A histidine near the end of the target chain is this site's most distinctive residue, contacted by both CDR1 and CDR3 of the starting nanobody. The target is a bacterial transcriptional repressor NrdR-like N-terminal domain-containing protein, and the binder is a 120-residue VHH. All structures and outcomes here are computed, not measured.

Target sequence: MVCIQCGQNTQVFNSRPQKRFNKIWRRRRCTACKSVFTTVESALYDELWLIETHNKRLKPFSRDKLFLSIHSSLGHRKTATADAGALCDTIIKKLVPHVSGGKLKSSDIIKSTEVALNRFDKLASAHYRAHHS

Starting nanobody: QVQLVESGGGLVQPGGSLRLSCAASGFTIEYYIMSWVRQAPGEGFEWVSSIDIWDYVTDGDSAKGRFTTSRDDAKNTLYLQMSNLQPEDTGVYYCATEKLYTSPRDYDSWGQGTQVTVSS

Numbering is sequential along each chain, with no antibody scheme, making that histidine His131. Each step mutates the parent sequence, meaning the best binder so far.

## Step 1: Asp55→Tyr

Asp55 in CDR2 rests against target Thr53 and forms a salt bridge with Lys59, both on strands. Against the target, Asp55→Tyr makes for a worse predicted binder and is dropped. The variant cannot be placed reliably, but losing the charge that pairs with Lys59 is a likely cause.

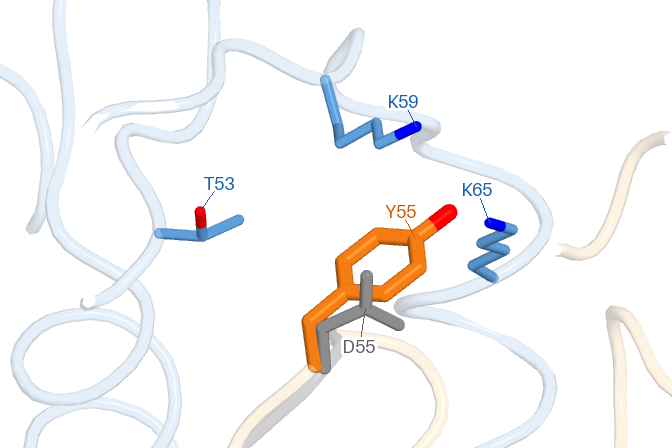
Asp55→Tyr, with the old side chain gray, the new one orange, and target Thr53, Lys59 and Lys65 blue. Dashes in these pictures mark polar contacts in a single prediction; only those that persist from model to model count as bonds in the text.

## Step 2: Ile33→Leu, Tyr56→Phe, Ser103→Asp

Ile33 in CDR1 lies against target His131, Tyr56 in CDR2 meets Ser107 and Ile110, and Ser103 in CDR3 grazes His131. Under these three mutations, predicted affinity goes down, and the parent sequence stays. No dependable pose emerges, and the loss cannot be assigned to any one change.

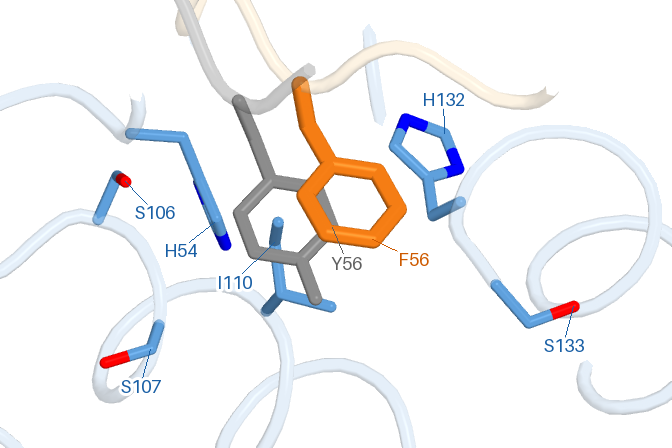
Tyr56→Phe beside target Ser106, Ser107, Ile110 and His132.

## Step 3: Tyr101→Leu

Tyr101 in CDR3 hydrogen-bonds to target His71 and leans on Ser72 and Gly75. The Tyr101→Leu variant's modelled binding underperforms the parent sequence, so tyrosine stays. The new contacts are uncertain, but leucine has neither the ring nor the hydroxyl, and either may matter on this polar stretch of helix.

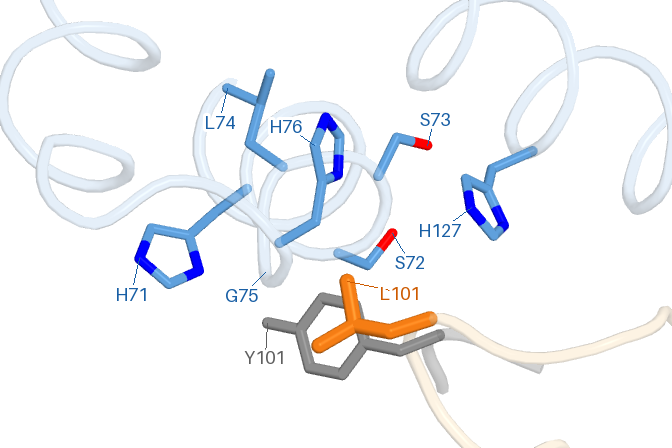
Tyr101→Leu with target His71, Ser72, Gly75 and His127.

## Step 4: Trp54→Phe

Trp54 in CDR2 sits among target Ile51, Phe61, Lys65, Leu66 and Ile109, a largely hydrophobic patch. Relative to the parent sequence, Trp54→Phe is predicted to be beneficial for binding, and it is carried forward. Phenylalanine keeps all these partners except Phe61. The smaller ring may fit more comfortably, though the contacts alone do not explain the gain.

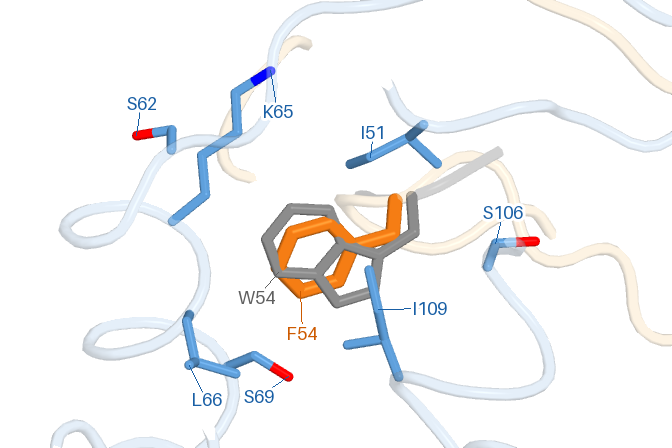
Trp54→Phe among target Ile51, Lys65, Leu66 and Ile109.

## Step 5: Phe54→Trp, Thr102→Ser, Ser103→Arg

Phe54 occupies the hydrophobic patch. In CDR3, the Thr102 backbone hydrogen-bonds to target His131, which Ser103 only brushes. For this triple variant, the modelled interface binds much as before, and the parent sequence stands.

Tryptophan regains target Phe61 and adds Ser106, the Ser102 backbone bonds to His127 and His131, and Arg103 stays marginal. The CDR3 mutations might offset the return of tryptophan, but their effects are not separated.

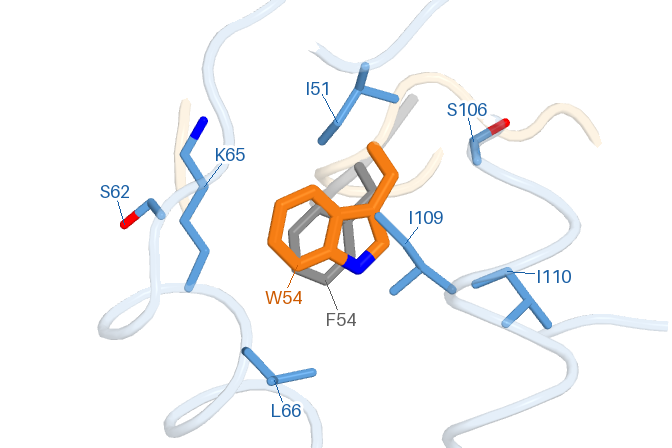
Phe54→Trp among target Ile51, Lys65, Leu66, Ser106 and Ile109.

## Step 6: Leu100→Tyr

Leu100 in CDR3 only just reaches target Ser72. As I read the prediction, Leu100→Tyr is a non-event for binding, and it is not kept. The ring settles against Ser72, and binder Val57 picks up target His54, but these additions apparently count for little.

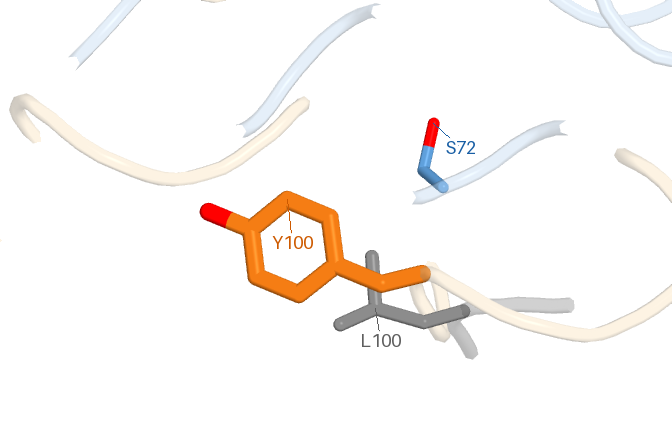
Leu100→Tyr beside target Ser72.

## Step 7: Asp55→Leu

Asp55 still touches target Thr53 and pairs with Lys59. Asp55→Leu makes for a far worse predicted binder and is discarded. There is no trustworthy pose to inspect. Leucine is close to aspartate in size, so this result and step 1 together suggest that the carboxylate is what matters.

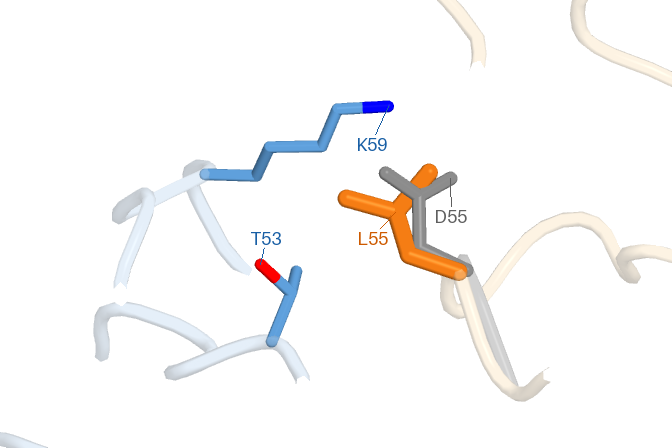
Asp55→Leu laid onto the parent's pose, with target Thr53 and Lys59.

## Step 8: Tyr56→His

Tyr56 now lies across target Ser106, Ser107, Ile110 and His132. Under Tyr56→His, computed affinity goes down sharply, and tyrosine is retained. The variant's placement is unresolved. A smaller, more polar ring probably covers the hydrophobic Ile110 less well.

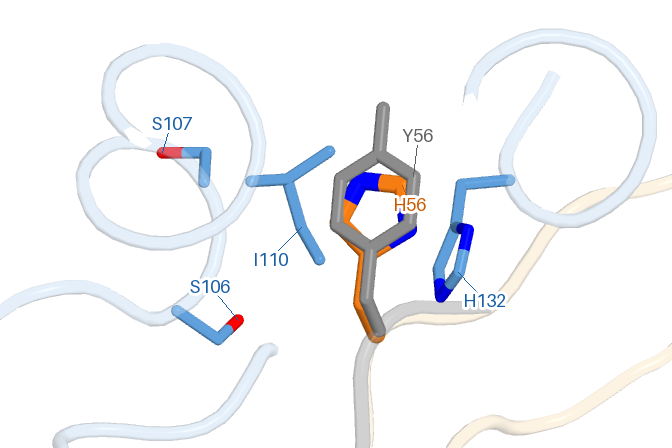
Tyr56→His with target Ser106, Ser107, Ile110 and His132.

## Step 9: Ser103→Ile

Ser103 makes only glancing contact with target His131. The Ser103→Ile variant's predicted binding outperforms the parent sequence, and the mutation is adopted.

Isoleucine lies against His127 and Ala130 on the target's last helix, plausibly burying surface that serine leaves open. Elsewhere, binder Asp72 gains a salt bridge to target Arg57, while binder Ile33 and Pro104 ease away from His131 and Ala130, respectively.

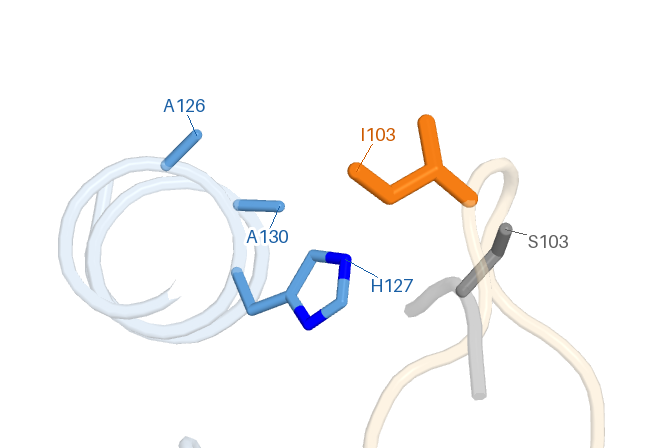
Ser103→Ile beside target Ala126, His127 and Ala130.

## Step 10: Thr102→Arg

Thr102 holds target His131 through a backbone hydrogen bond. Thr102→Arg is expected to be strongly detrimental to binding and is rejected.

That bond disappears, and arginine merely skims target Ser72 and His131. Binder Ile33 and Pro104 recover packing, but Leu100 loses target Ser72, Tyr101 loses Ser73, and the bridge to Arg57 breaks. The long, charged side chain seems to displace the loop.

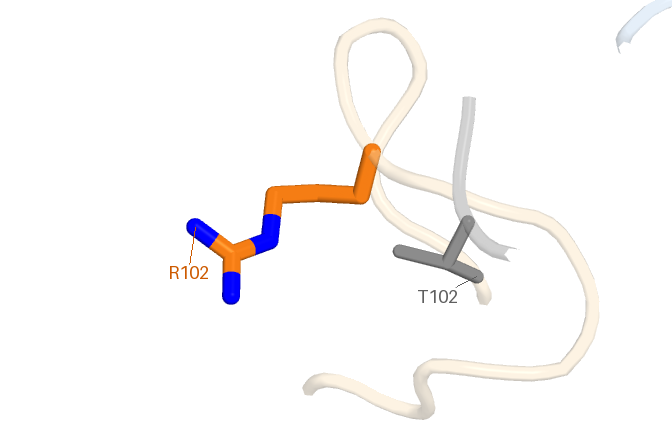
Thr102→Arg with the old binder laid onto the new pose and no target residue close enough to draw.

## Step 11: Ile33→Glu

Ile33 by now scarcely reaches target His131. For the Ile33→Glu variant, the interface is predicted to bind far worse, so isoleucine stays. No reliable pose results, and so faint a contact does not explain the loss. A charge here may be costly to bury or may disturb the neighbouring loops.

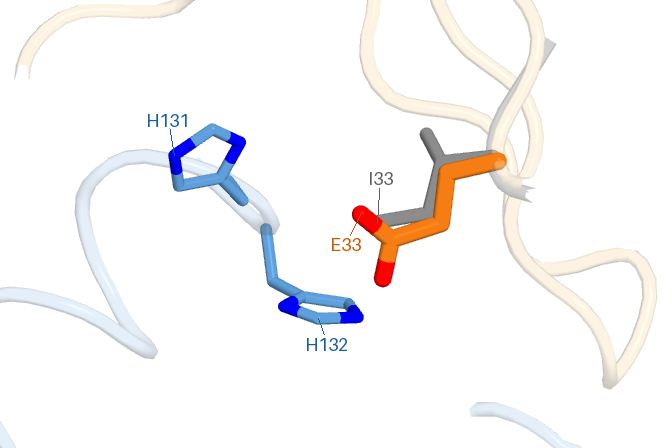
Ile33→Glu laid onto the parent's pose, with target His131 and His132.

## Step 12: Phe54→Ile

Phe54 nestles among target Ile51, Lys65, Leu66 and Ile109. The way I see the modelling, Phe54→Ile is a large loss for binding, and the parent sequence remains.

Isoleucine touches target Lys65, Ile109 and Ile110 but leaves Ile51 and Leu66, perhaps because branching near the backbone suits the patch poorly. Binder Arg71 gains a backbone hydrogen bond to target Lys59. However, Asp55 leaves target Thr53, Asp72 loses Arg57, and Glu98 loses its hydrogen bond to His131.

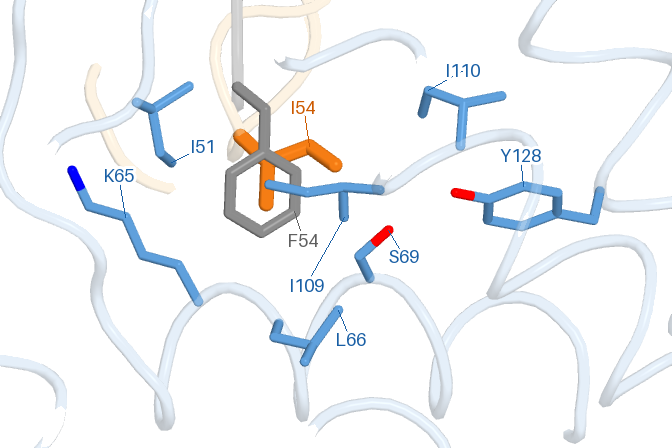
Phe54→Ile among target Ile51, Lys65, Leu66, Ile109 and Ile110.

## Step 13: Lys99→Gln, Tyr101→Gln, Thr102→Glu

In CDR3, Lys99 grazes target His131, Thr102 bonds to it, and Tyr101 spans target Ser72, Ser73, Gly75 and His127. Together, these mutations make for a worse predicted binder, and none is kept.

Gln99 remains peripheral, Glu102 preserves the backbone bond to His131, and binder Leu100 adds its own. Gln101 hydrogen-bonds to the Ser72 backbone but gives up the ring's packing. That is a plausible cause, consistent with step 3, though not isolated here.

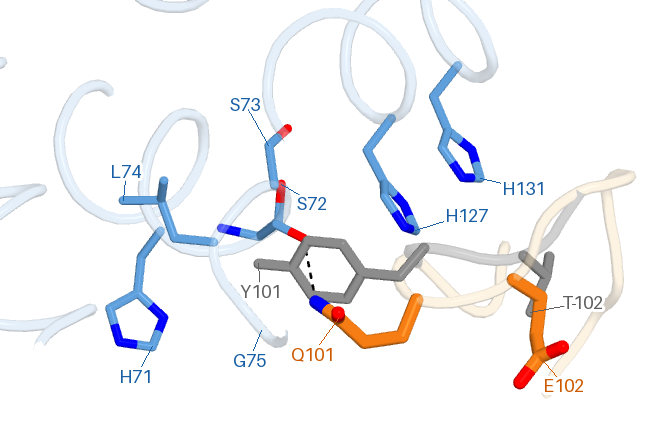
Tyr101→Gln and Thr102→Glu with target Ser72, Ser73, Gly75, His127 and His131.

## Step 14: Thr58→Glu

Thr58 in CDR2 rests on His132 and Ser133, the last residues of the target chain. Under Thr58→Glu, predicted affinity falls steeply, and threonine stays. The new contacts cannot be established. A longer, acidic side chain may crowd this spot or be repelled by the terminal carboxylate.

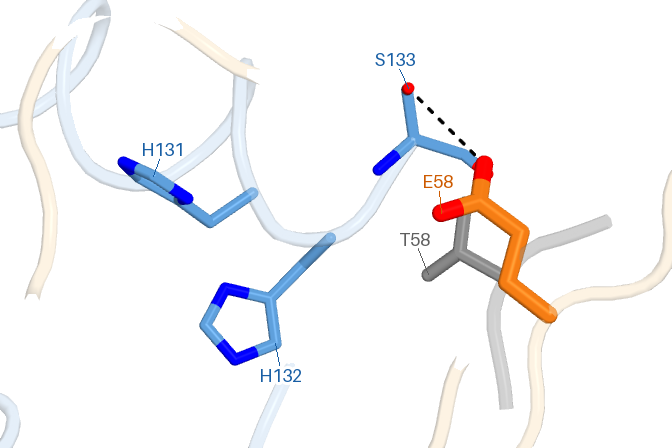
Thr58→Glu beside target His131, His132 and Ser133.

## Step 15: Ile53→Gln, Phe54→Leu, Leu100→Met

Ile53 in CDR2 contacts target Lys65 and Ser69, Phe54 fills the hydrophobic patch, and Leu100 now sits against target Ser72. This variant's computed binding outperforms the parent sequence, and all three mutations are carried forward.

Gln53 keeps the old partners, reaches target Leu68, and hydrogen-bonds to its backbone and to Ser72. Leu54 retains target Ile51, Lys65 and Leu66, while Met100 stretches over His71, Ser72 and Gly75. Binder Lys99 and Tyr101 gain backbone bonds to Ser72, and Tyr101 also meets Ser69. In exchange, Asp55 leaves target Thr53, and Tyr56 leaves Ser106 and Ser107. Closer engagement of the serine-rich helix probably explains the gain, but no single mutation can take the credit.

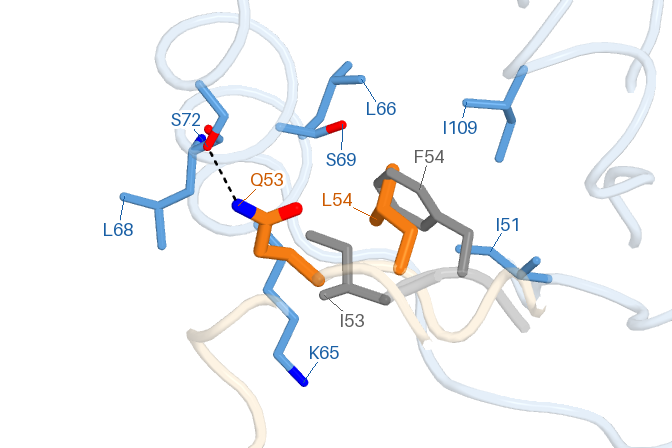
Phe54→Leu and Ile53→Gln with target Ile51, Lys65, Leu66, Leu68, Ser69 and Ser72.

## Step 16: Thr102→Arg

In the new parent sequence, the Thr102 backbone still bonds to target His131. Thr102→Arg is predicted to be severely detrimental to binding and is set aside.

Arginine loses that bond and hardly reaches target Gly75. Binder Lys99 releases Ser72, and Tyr101 releases Ser69. New contacts from binder Ile33, Tyr56 and Asp73 to target His131, Ser106 and Lys65, respectively, do not compensate. As in step 10, arginine appears to unseat CDR3.

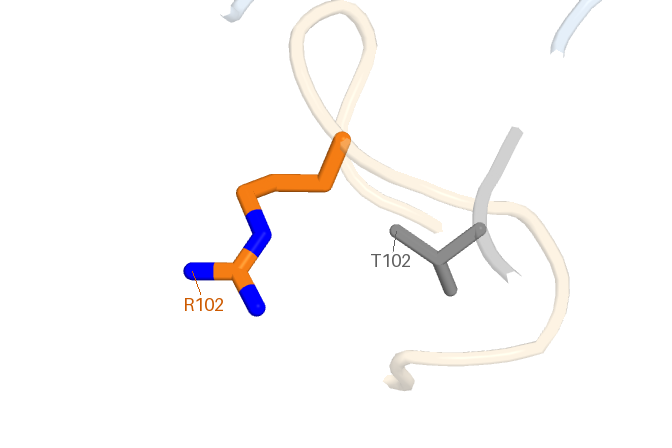
Thr102→Arg with the old binder superposed on the new pose, where no target residue is near enough to show.

## What the predictions favor

The best design comes from step 15 and carries Ile53→Gln, Trp54→Leu, Leu100→Met and Ser103→Ile. It is predicted to bind far better than the start, with a confidently modelled interface.

Final nanobody: QVQLVESGGGLVQPGGSLRLSCAASGFTIEYYIMSWVRQAPGEGFEWVSSIDQLDYVTDGDSAKGRFTTSRDDAKNTLYLQMSNLQPEDTGVYYCATEKMYTIPRDYDSWGQGTQVTVSS

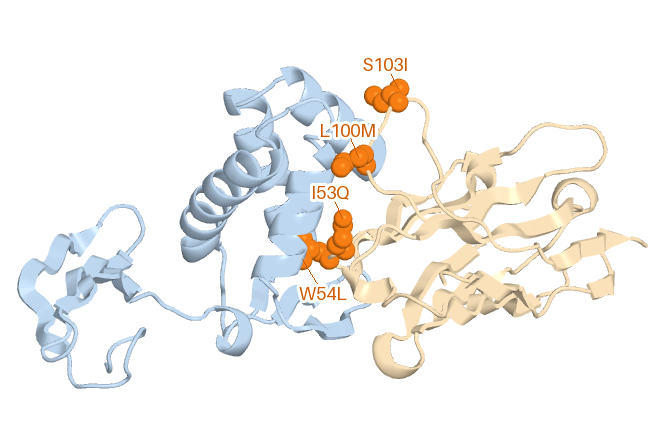
The final complex, with the target pale blue, the binder pale orange, and side chains that differ from the start as orange spheres.

In CDR2, the predictions favor an acidic residue at 55 facing target Lys59, a tyrosine at 56 over Ile110, and a compact threonine at 58. Position 54 wants a hydrophobic side chain that reaches target Ile51 and Leu66: phenylalanine, or leucine when accompanied by Gln53 and Met100.

In CDR3, they favor the Tyr101 ring between target Ser69 and His127, a residue at 102 that preserves the backbone bond to His131, and a hydrophobic Ile103 against His127 and Ala130. Binder Glu30 and Asp73 also form salt bridges with target Lys65 and Lys59, respectively, though neither is tested by mutation.

The changes to avoid, on these predictions, are removing the charge at 55, replacing the tyrosine at 56 or 101, and placing isoleucine at 54, glutamate at 33 or 58, or arginine at 102.